# Editing a minibinder against an SMI1/KNR4 family protein

The target was an SMI1/KNR4 family protein from Flavobacteriaceae, possibly a single domain of it.

Target sequence: MRKSLENLLAQQGIALLNTLSKEERRARTETIKAHYREAGYDNLPHELVTFLTIFDDKDIKRRDGYMVFIYSQNLPTRQEMLYYESDAGITELIPFGAINADEILLCIDSVGSVWGVLDLTSWIPRKTYYHLYGGDLYTAIENMIKGKVEETITRP

Starting binder: SMVEEVEKLLKEVEELIKKNPNVSEEIKKQYEQAEEEFNELKERIKKSGIDPSDNHYFTSVLDHIIEGLRKLLAQLKALESQ

This is the structural model for those sequences.
Amino acid sequence: MRKSLENLLAQQGIALLNTLSKEERRARTETIKAHYREAGYDNLPHELVTFLTIFDDKDIKRRDGYMVFIYSQNLPTRQEMLYYESDAGITELIPFGAINADEILLCIDSVGSVWGVLDLTSWIPRKTYYHLYGGDLYTAIENMIKGKVEETITRP
Amino acid sequence: SMVEEVEKLLKEVEELIKKNPNVSEEIKKQYEQAEEEFNELKERIKKSGIDPSDNHYFTSVLDHIIEGLRKLLAQLKALESQ
């Protein structure tokens, strides 16, 4: 993670410091893993777990006034995510947050890419937009703040 | 622009609904929902100060509204032919 992201987060009063002791970090890691196991996720990418020990329960402001919420509780189940994986052709989507409550679901895939899922089903026709925010969590956070998307997959 | 396209489609749908008194309540509700969603989105775009073509949330929601209105319009034109 580089200076540009640190500056954007600092402008919001968010420091990229992990002040937890080793014991506290281990306990937080086990809590995160327990929340995910409850929702059906057995194996988490190391980079996601590390990210969540720092950012879980953080709210990040976007330039457009929307908020990025990062959390490990009340996740969509693994079974629910299978629909989106099949629909978009993306392997192993693991949710970790949302933009503006539940409007866009944030997920990381098997290769570390970060997607936003915008599933518009309130009236016909249903349409799902998969916004690629970046190939890693830190690039993606910077792009989310800026409202920038690298690619969009649309279904149907 | 996508905003102008939505405005055009809303006007066309409204005119066809007014012409045909037998339009289903479902079609009328979908039109009202589309109008409400569009007006809310316009307020968000205005507050943001961002050109909606430069924001993927705005363009995605606009694209969805456009598709929905085009389907409504096609339905209304089919009814007019009956």

Every structure and binding outcome here is a prediction from a modeled interface, not a measurement.

## Round 1: Tyr57→Leu

Tyr57→Leu, in the binder's third helix, was predicted to impair binding. The tyrosine had rested against the target's Tyr66, Ile104 and Leu118, and with leucine the model found no convincing placement for the binder. The starting design may have depended on that ring's broad surface, and it remained the baseline.

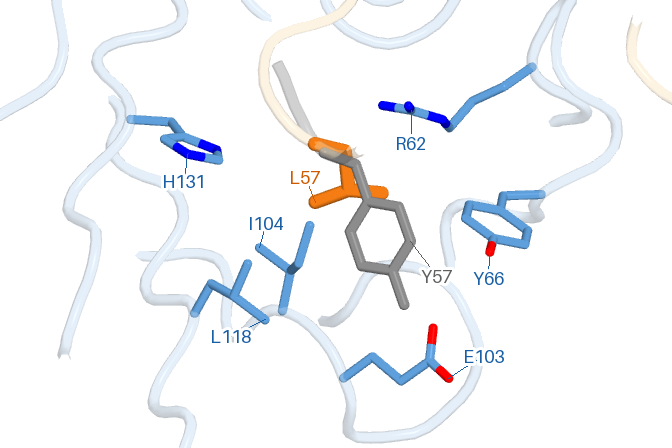
Tyr57→Leu overlaid on the earlier pose near target Tyr66, Ile104 and Leu118, with the old side chain gray, the new one orange and target residues blue. These views use one predicted model apiece and draw its polar contacts as dashes; the discussion ignores those that don't recur across predictions.

## Round 2: His56→Pro

His56→Pro was predicted to improve binding and became the baseline. Histidine had touched the target's Val149, while proline met both Val149 and His131, although the binder's Tyr57 lost contact with target Tyr66. Proline often suits the beginning of a helix, so it may have steadied helix 3 while adding a compact nonpolar surface.

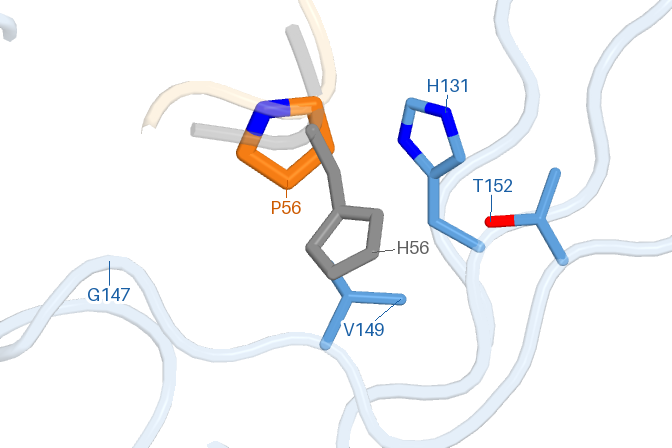
His56→Pro beside target His131 and Val149.

## Round 3: Gln30→Met and Val61→Thr

Together, Gln30→Met and Val61→Thr were predicted to destabilize the complex severely. Gln30 in helix 2 had leaned on the target's Trp123, and Val61 in helix 3 on its Leu120. The variant had no reliable pose, and neither edit could be singled out as the cause. Both were dropped.

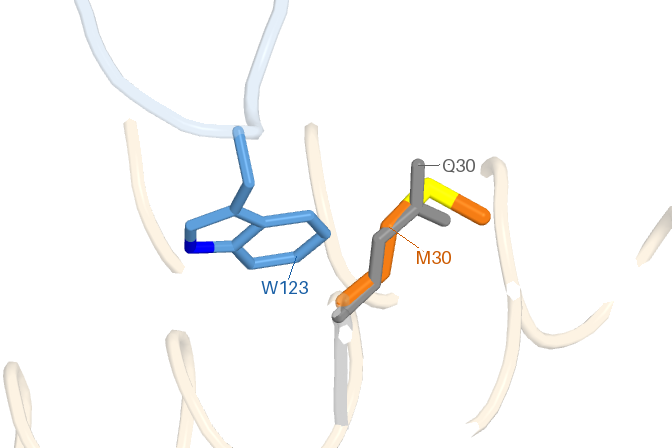
Gln30→Met overlaid on the earlier pose beside target Trp123.

## Round 4: His64→Tyr

With His64→Tyr in helix 3, binding was predicted to improve. Tyrosine kept histidine's contacts with the target's Leu120, Ile124, Lys127 and Tyr129 and extended to Thr121 and Ser122. It traded a hydrogen bond with the backbone of target Pro125 for bonds to the backbone at Ser122 and Ile124. The larger ring probably fitted this loop more fully, and it was carried forward.

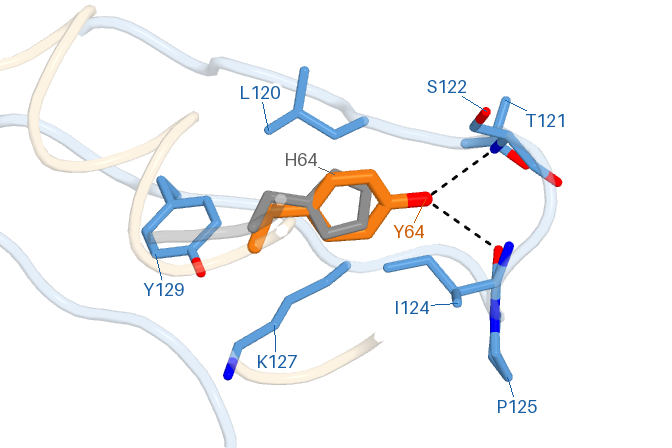
His64→Tyr among target Leu120, Ser122, Ile124, Lys127 and Tyr129.

## Round 5: Ser60→Arg

Ser60→Arg was predicted to impair binding sharply and was discarded. The small helix 3 serine had sat against the target's Tyr129 and hydrogen-bonded to its His131. Arginine gave no dependable pose, perhaps because so long a side chain could not fit where the helix approached the target's strands.

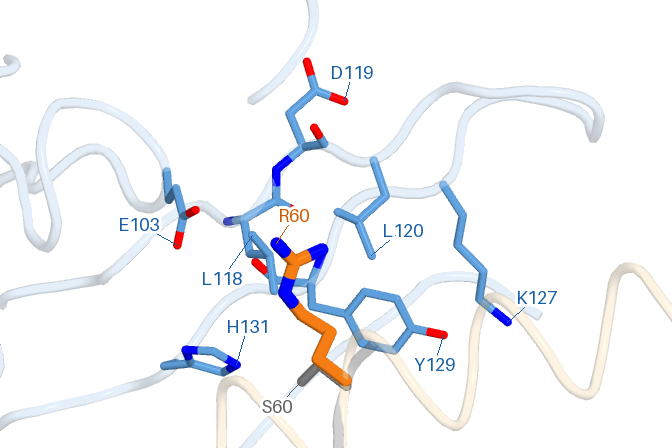
Ser60→Arg overlaid on the earlier pose near target Tyr129 and His131.

## Round 6: Pro56→Arg and Asp63→Glu

Pairing Pro56→Arg with Asp63→Glu was predicted to destabilize the complex greatly, so neither was kept. Pro56 had contacted the target's His131 and Val149, while Asp63, farther along helix 3, had made a salt bridge to target Lys127 and a hydrogen bond to Tyr129. No credible pose emerged, and this round alone could not divide the blame.

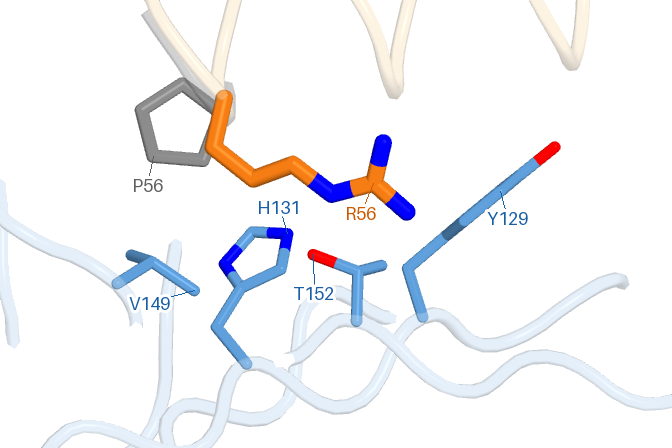
Pro56→Arg overlaid on the earlier pose near target His131 and Val149.

## Round 7: Asp63→Glu

On its own, Asp63→Glu was predicted to impair binding, and the baseline stood. Glutamate preserved the charge but lost both the salt bridge to target Lys127 and the hydrogen bond to Tyr129, which it only grazed. One extra carbon apparently misplaced the carboxylate. The setback was smaller than in round 6, suggesting that Arg56 had contributed there.

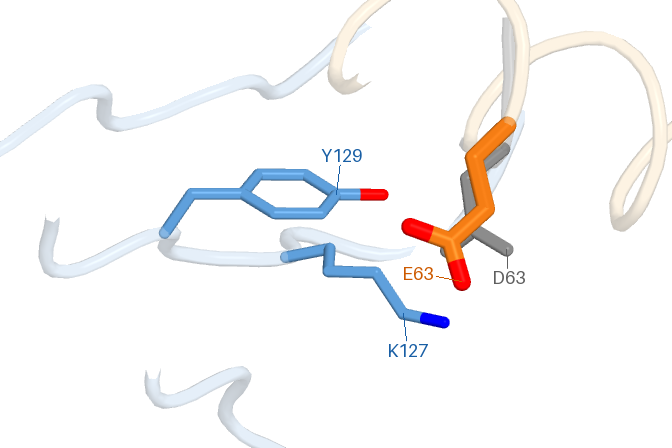
Asp63→Glu beside target Lys127 and Tyr129.

## Round 8: Asp63→Arg

Asp63→Arg was predicted to impair binding heavily and was rejected. No trustworthy pose was found, but the edit replaced the acidic partner of target Lys127 with a long, positive side chain. Alongside round 7, this suggested that both length and charge mattered.

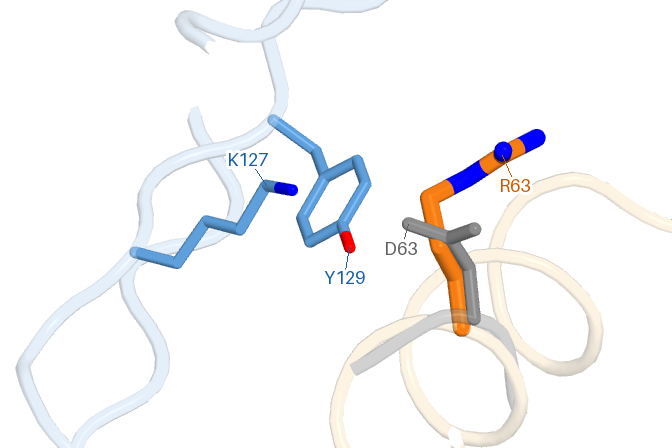
Asp63→Arg overlaid on the earlier pose beside target Lys127 and Tyr129.

## Round 9: Arg44→Pro

A large predicted destabilization of the complex followed Arg44→Pro, which was set aside. Arginine had reached from helix 2 to form a salt bridge with target Glu103 and a hydrogen bond with Tyr66. Proline can supply neither and may also have bent the helix. The binder's position was left uncertain.

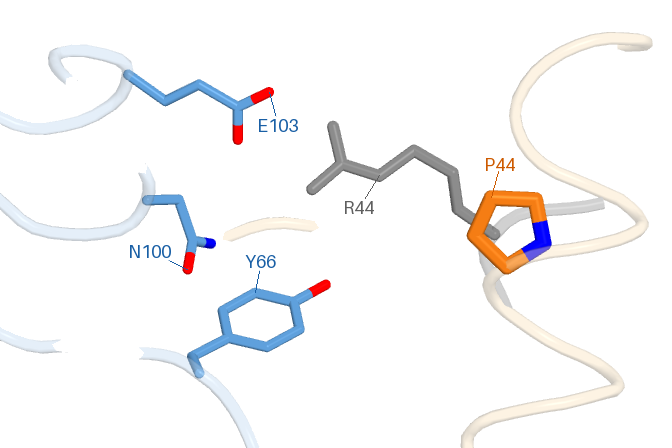
Arg44→Pro overlaid on the earlier pose near target Tyr66 and Glu103.

## Round 10: Val61→Arg

Val61→Arg was predicted to leave binding about the same and was not adopted. Valine had nestled against target Leu120, whereas arginine merely brushed Leu118 and Leu120. The binder's Ser60 regained a backbone hydrogen bond to target Tyr129, while its Gln30 slipped off Trp123, changes that may have offset each other.

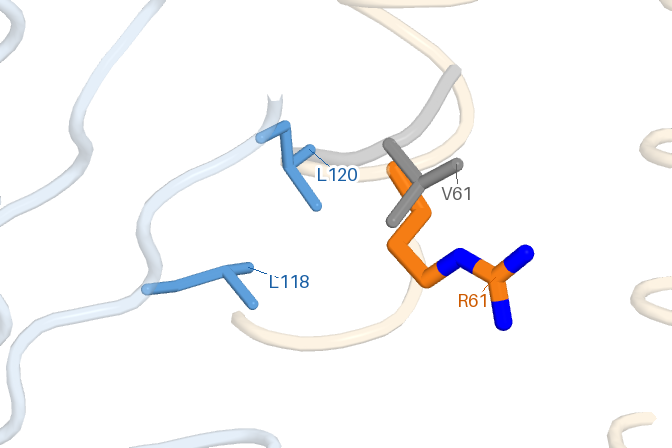
Val61→Arg near target Leu118 and Leu120.

## Round 11: Asn55→Tyr

Predicted stability hardly changed with Asn55→Tyr, in the loop before helix 3, so the baseline held. Asparagine had only skimmed the target's Arg62 and Asp64, while tyrosine hydrogen-bonded to both and touched Gly147. However, the binder's Pro56, Val61 and Tyr64 each lost a contact, possibly cancelling the gain.

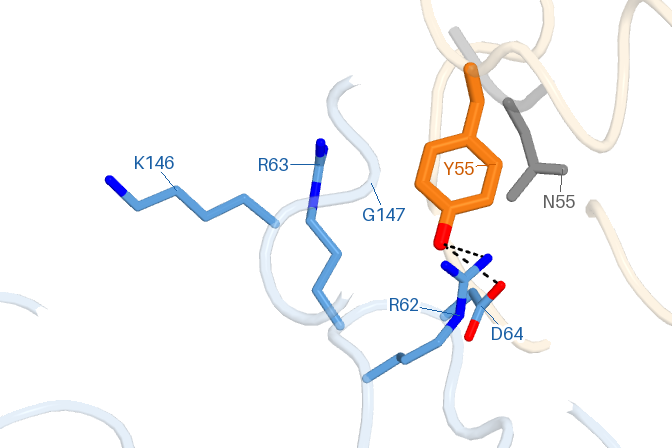
Asn55→Tyr near target Arg62, Asp64 and Gly147.

## Round 12: Ala34→Gly and Tyr64→Trp

Ala34→Gly and Tyr64→Trp were jointly predicted to stabilize the complex, and both entered the baseline. In helix 2, glycine gave up most of alanine's contact with target Trp123. The new tryptophan picked up Trp123 and Pro125 in place of Thr121, Ser122 and Ile124, and hydrogen-bonded to the Pro125 backbone. It retained the target's Leu120, Lys127 and Tyr129. A broader ring plausibly suited this loop, but neither edit was tested alone.

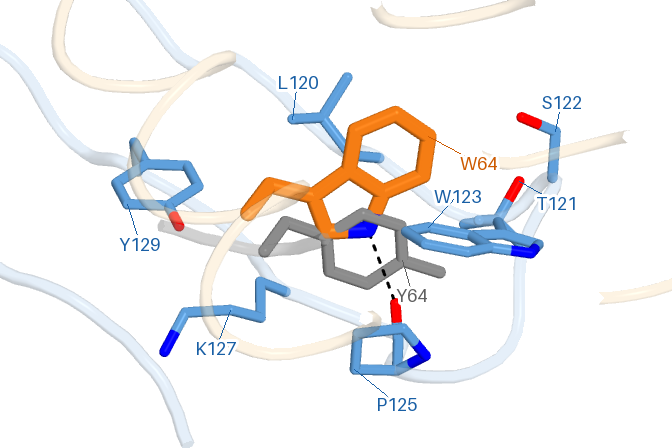
Tyr64→Trp among target Leu120, Trp123, Pro125, Lys127 and Tyr129.

## Round 13: Glu67→Val and Leu69→Met

Glu67→Val and Leu69→Met, both in helix 3, were predicted to impair binding substantially and were abandoned. Methionine touched target Trp123 as leucine had. Valine still met target Lys127 but lacked glutamate's salt bridge, and the binder's Glu37 lost its hydrogen bond to target Ser122. The missing charge was a plausible cause, though methionine's share was unknown.

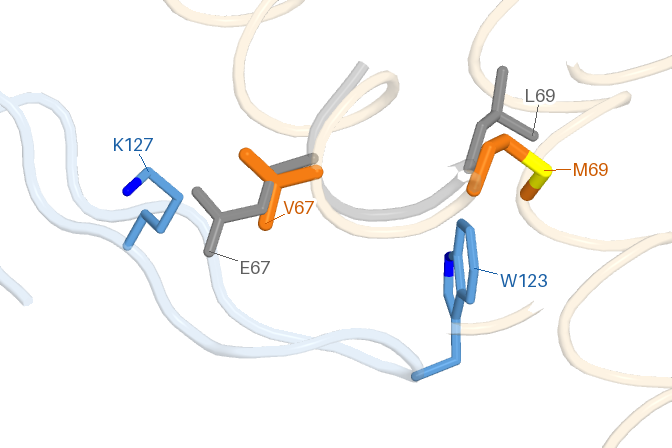
Glu67→Val and Leu69→Met near target Lys127 and Trp123.

## Round 14: Arg44→Glu

Arg44→Glu was predicted to destabilize the complex markedly and was not retained. Glutamate made a hydrogen bond to target Tyr66, but the salt bridge with Glu103 vanished, leaving two acidic groups near each other. Proline had also removed that bridge, so the positive charge seemed important.

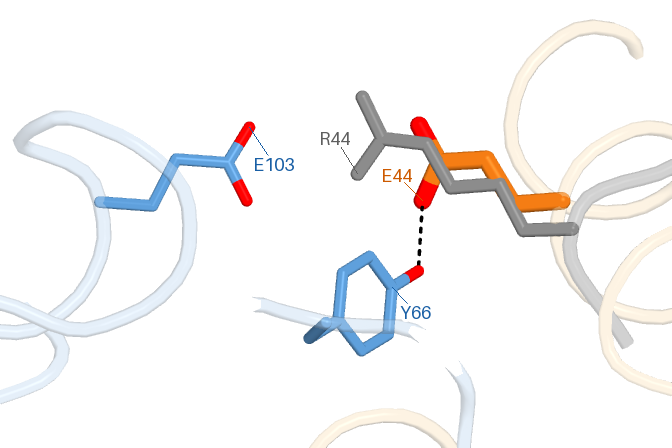
Arg44→Glu beside target Tyr66 and Glu103.

## Round 15: Phe58→Leu

For Phe58→Leu, binding was predicted to be greatly impaired, and phenylalanine stayed. This helix 3 residue had made only glancing contact with target Tyr66, yet leucine left the binder without a well-defined pose. The contacts did not explain so large an effect.

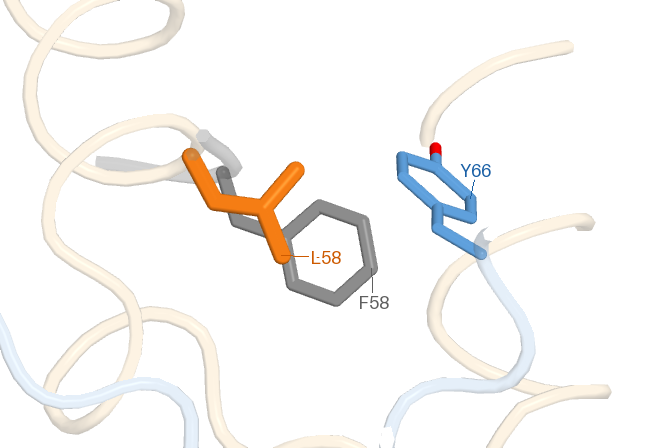
Phe58→Leu overlaid on the earlier pose beside target Tyr66.

## Round 16: Glu67→Leu

Glu67→Leu was predicted to impair binding severely and was passed over. Leucine lay against target Lys127 without glutamate's salt bridge. The binder's Asp63 also lost its bridge to that lysine, and its Lys71 left target Pro125. As with valine, nonpolar contact seemed a poor substitute for charge pairing.

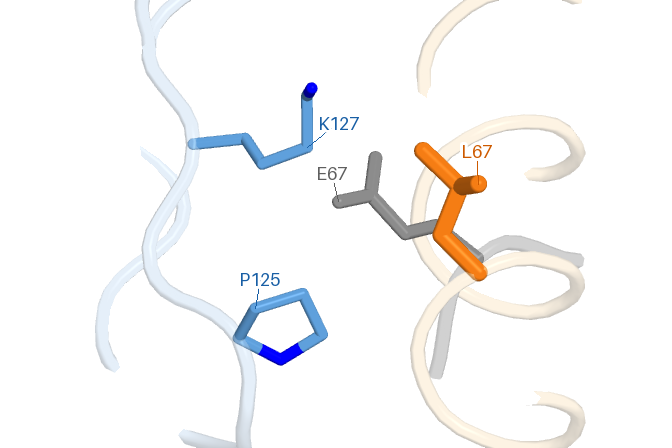
Glu67→Leu near target Pro125 and Lys127.

## Round 17: Tyr57→Leu

Tried on the current baseline, Tyr57→Leu was predicted to stabilize the complex and was kept. Leucine lost tyrosine's hydrogen bond to target Glu103 but preserved the contacts with Tyr66, Ile104 and Leu118, and the binder's Arg44 regained its hydrogen bond to Tyr66. The same edit had been unfavorable in round 1. Perhaps the intervening changes secured the binder enough for a smaller side chain to suit this patch.

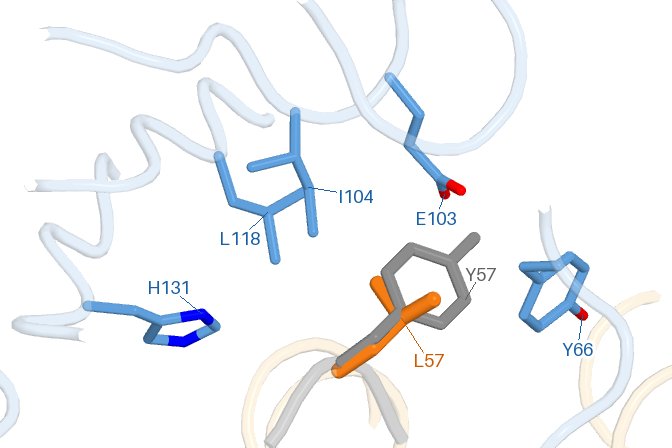
Tyr57→Leu among target Tyr66, Glu103, Ile104 and Leu118.

## The resulting design

The best design carried Ala34→Gly, His56→Pro, Tyr57→Leu and His64→Trp, the last by way of tyrosine. It was predicted to bind far better than the starting binder, with a confidently modeled interface.

Final binder: SMVEEVEKLLKEVEELIKKNPNVSEEIKKQYEQGEEEFNELKERIKKSGIDPSDNPLFTSVLDWIIEGLRKLLAQLKALESQ

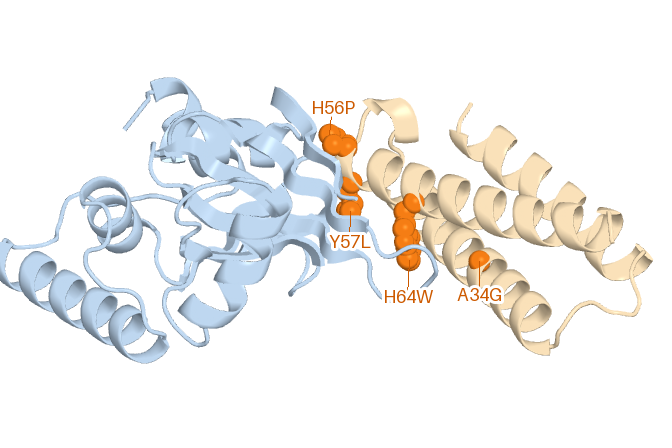
The whole final complex, with the target pale blue, the binder pale orange and side chains that differ from the start as orange spheres.

## What this target wants

The predictions favored an interface built mainly on helix 3. A large aromatic at binder position 64 suited the target's stretch from Leu120 to Tyr129, with tryptophan favored in the company of Gly34. The binder's Pro56 suited target Val149, and its small Ser60 suited Tyr129 and His131. Position 57 called for a hydrophobic side chain against target Tyr66, Ile104 and Leu118, with leucine preferred only after the other edits. Phenylalanine was favored over leucine at 58.

The models also favored specific charge pairs: the binder's Asp63 and Glu67 with target Lys127, and its Arg44 with target Glu103. They argued against lengthening or reversing the acid at 63, nonpolar replacements at 67, proline or glutamate at 44, and arginine at 60. Larger side chains at 55 and 61 were tolerated but brought no predicted gain.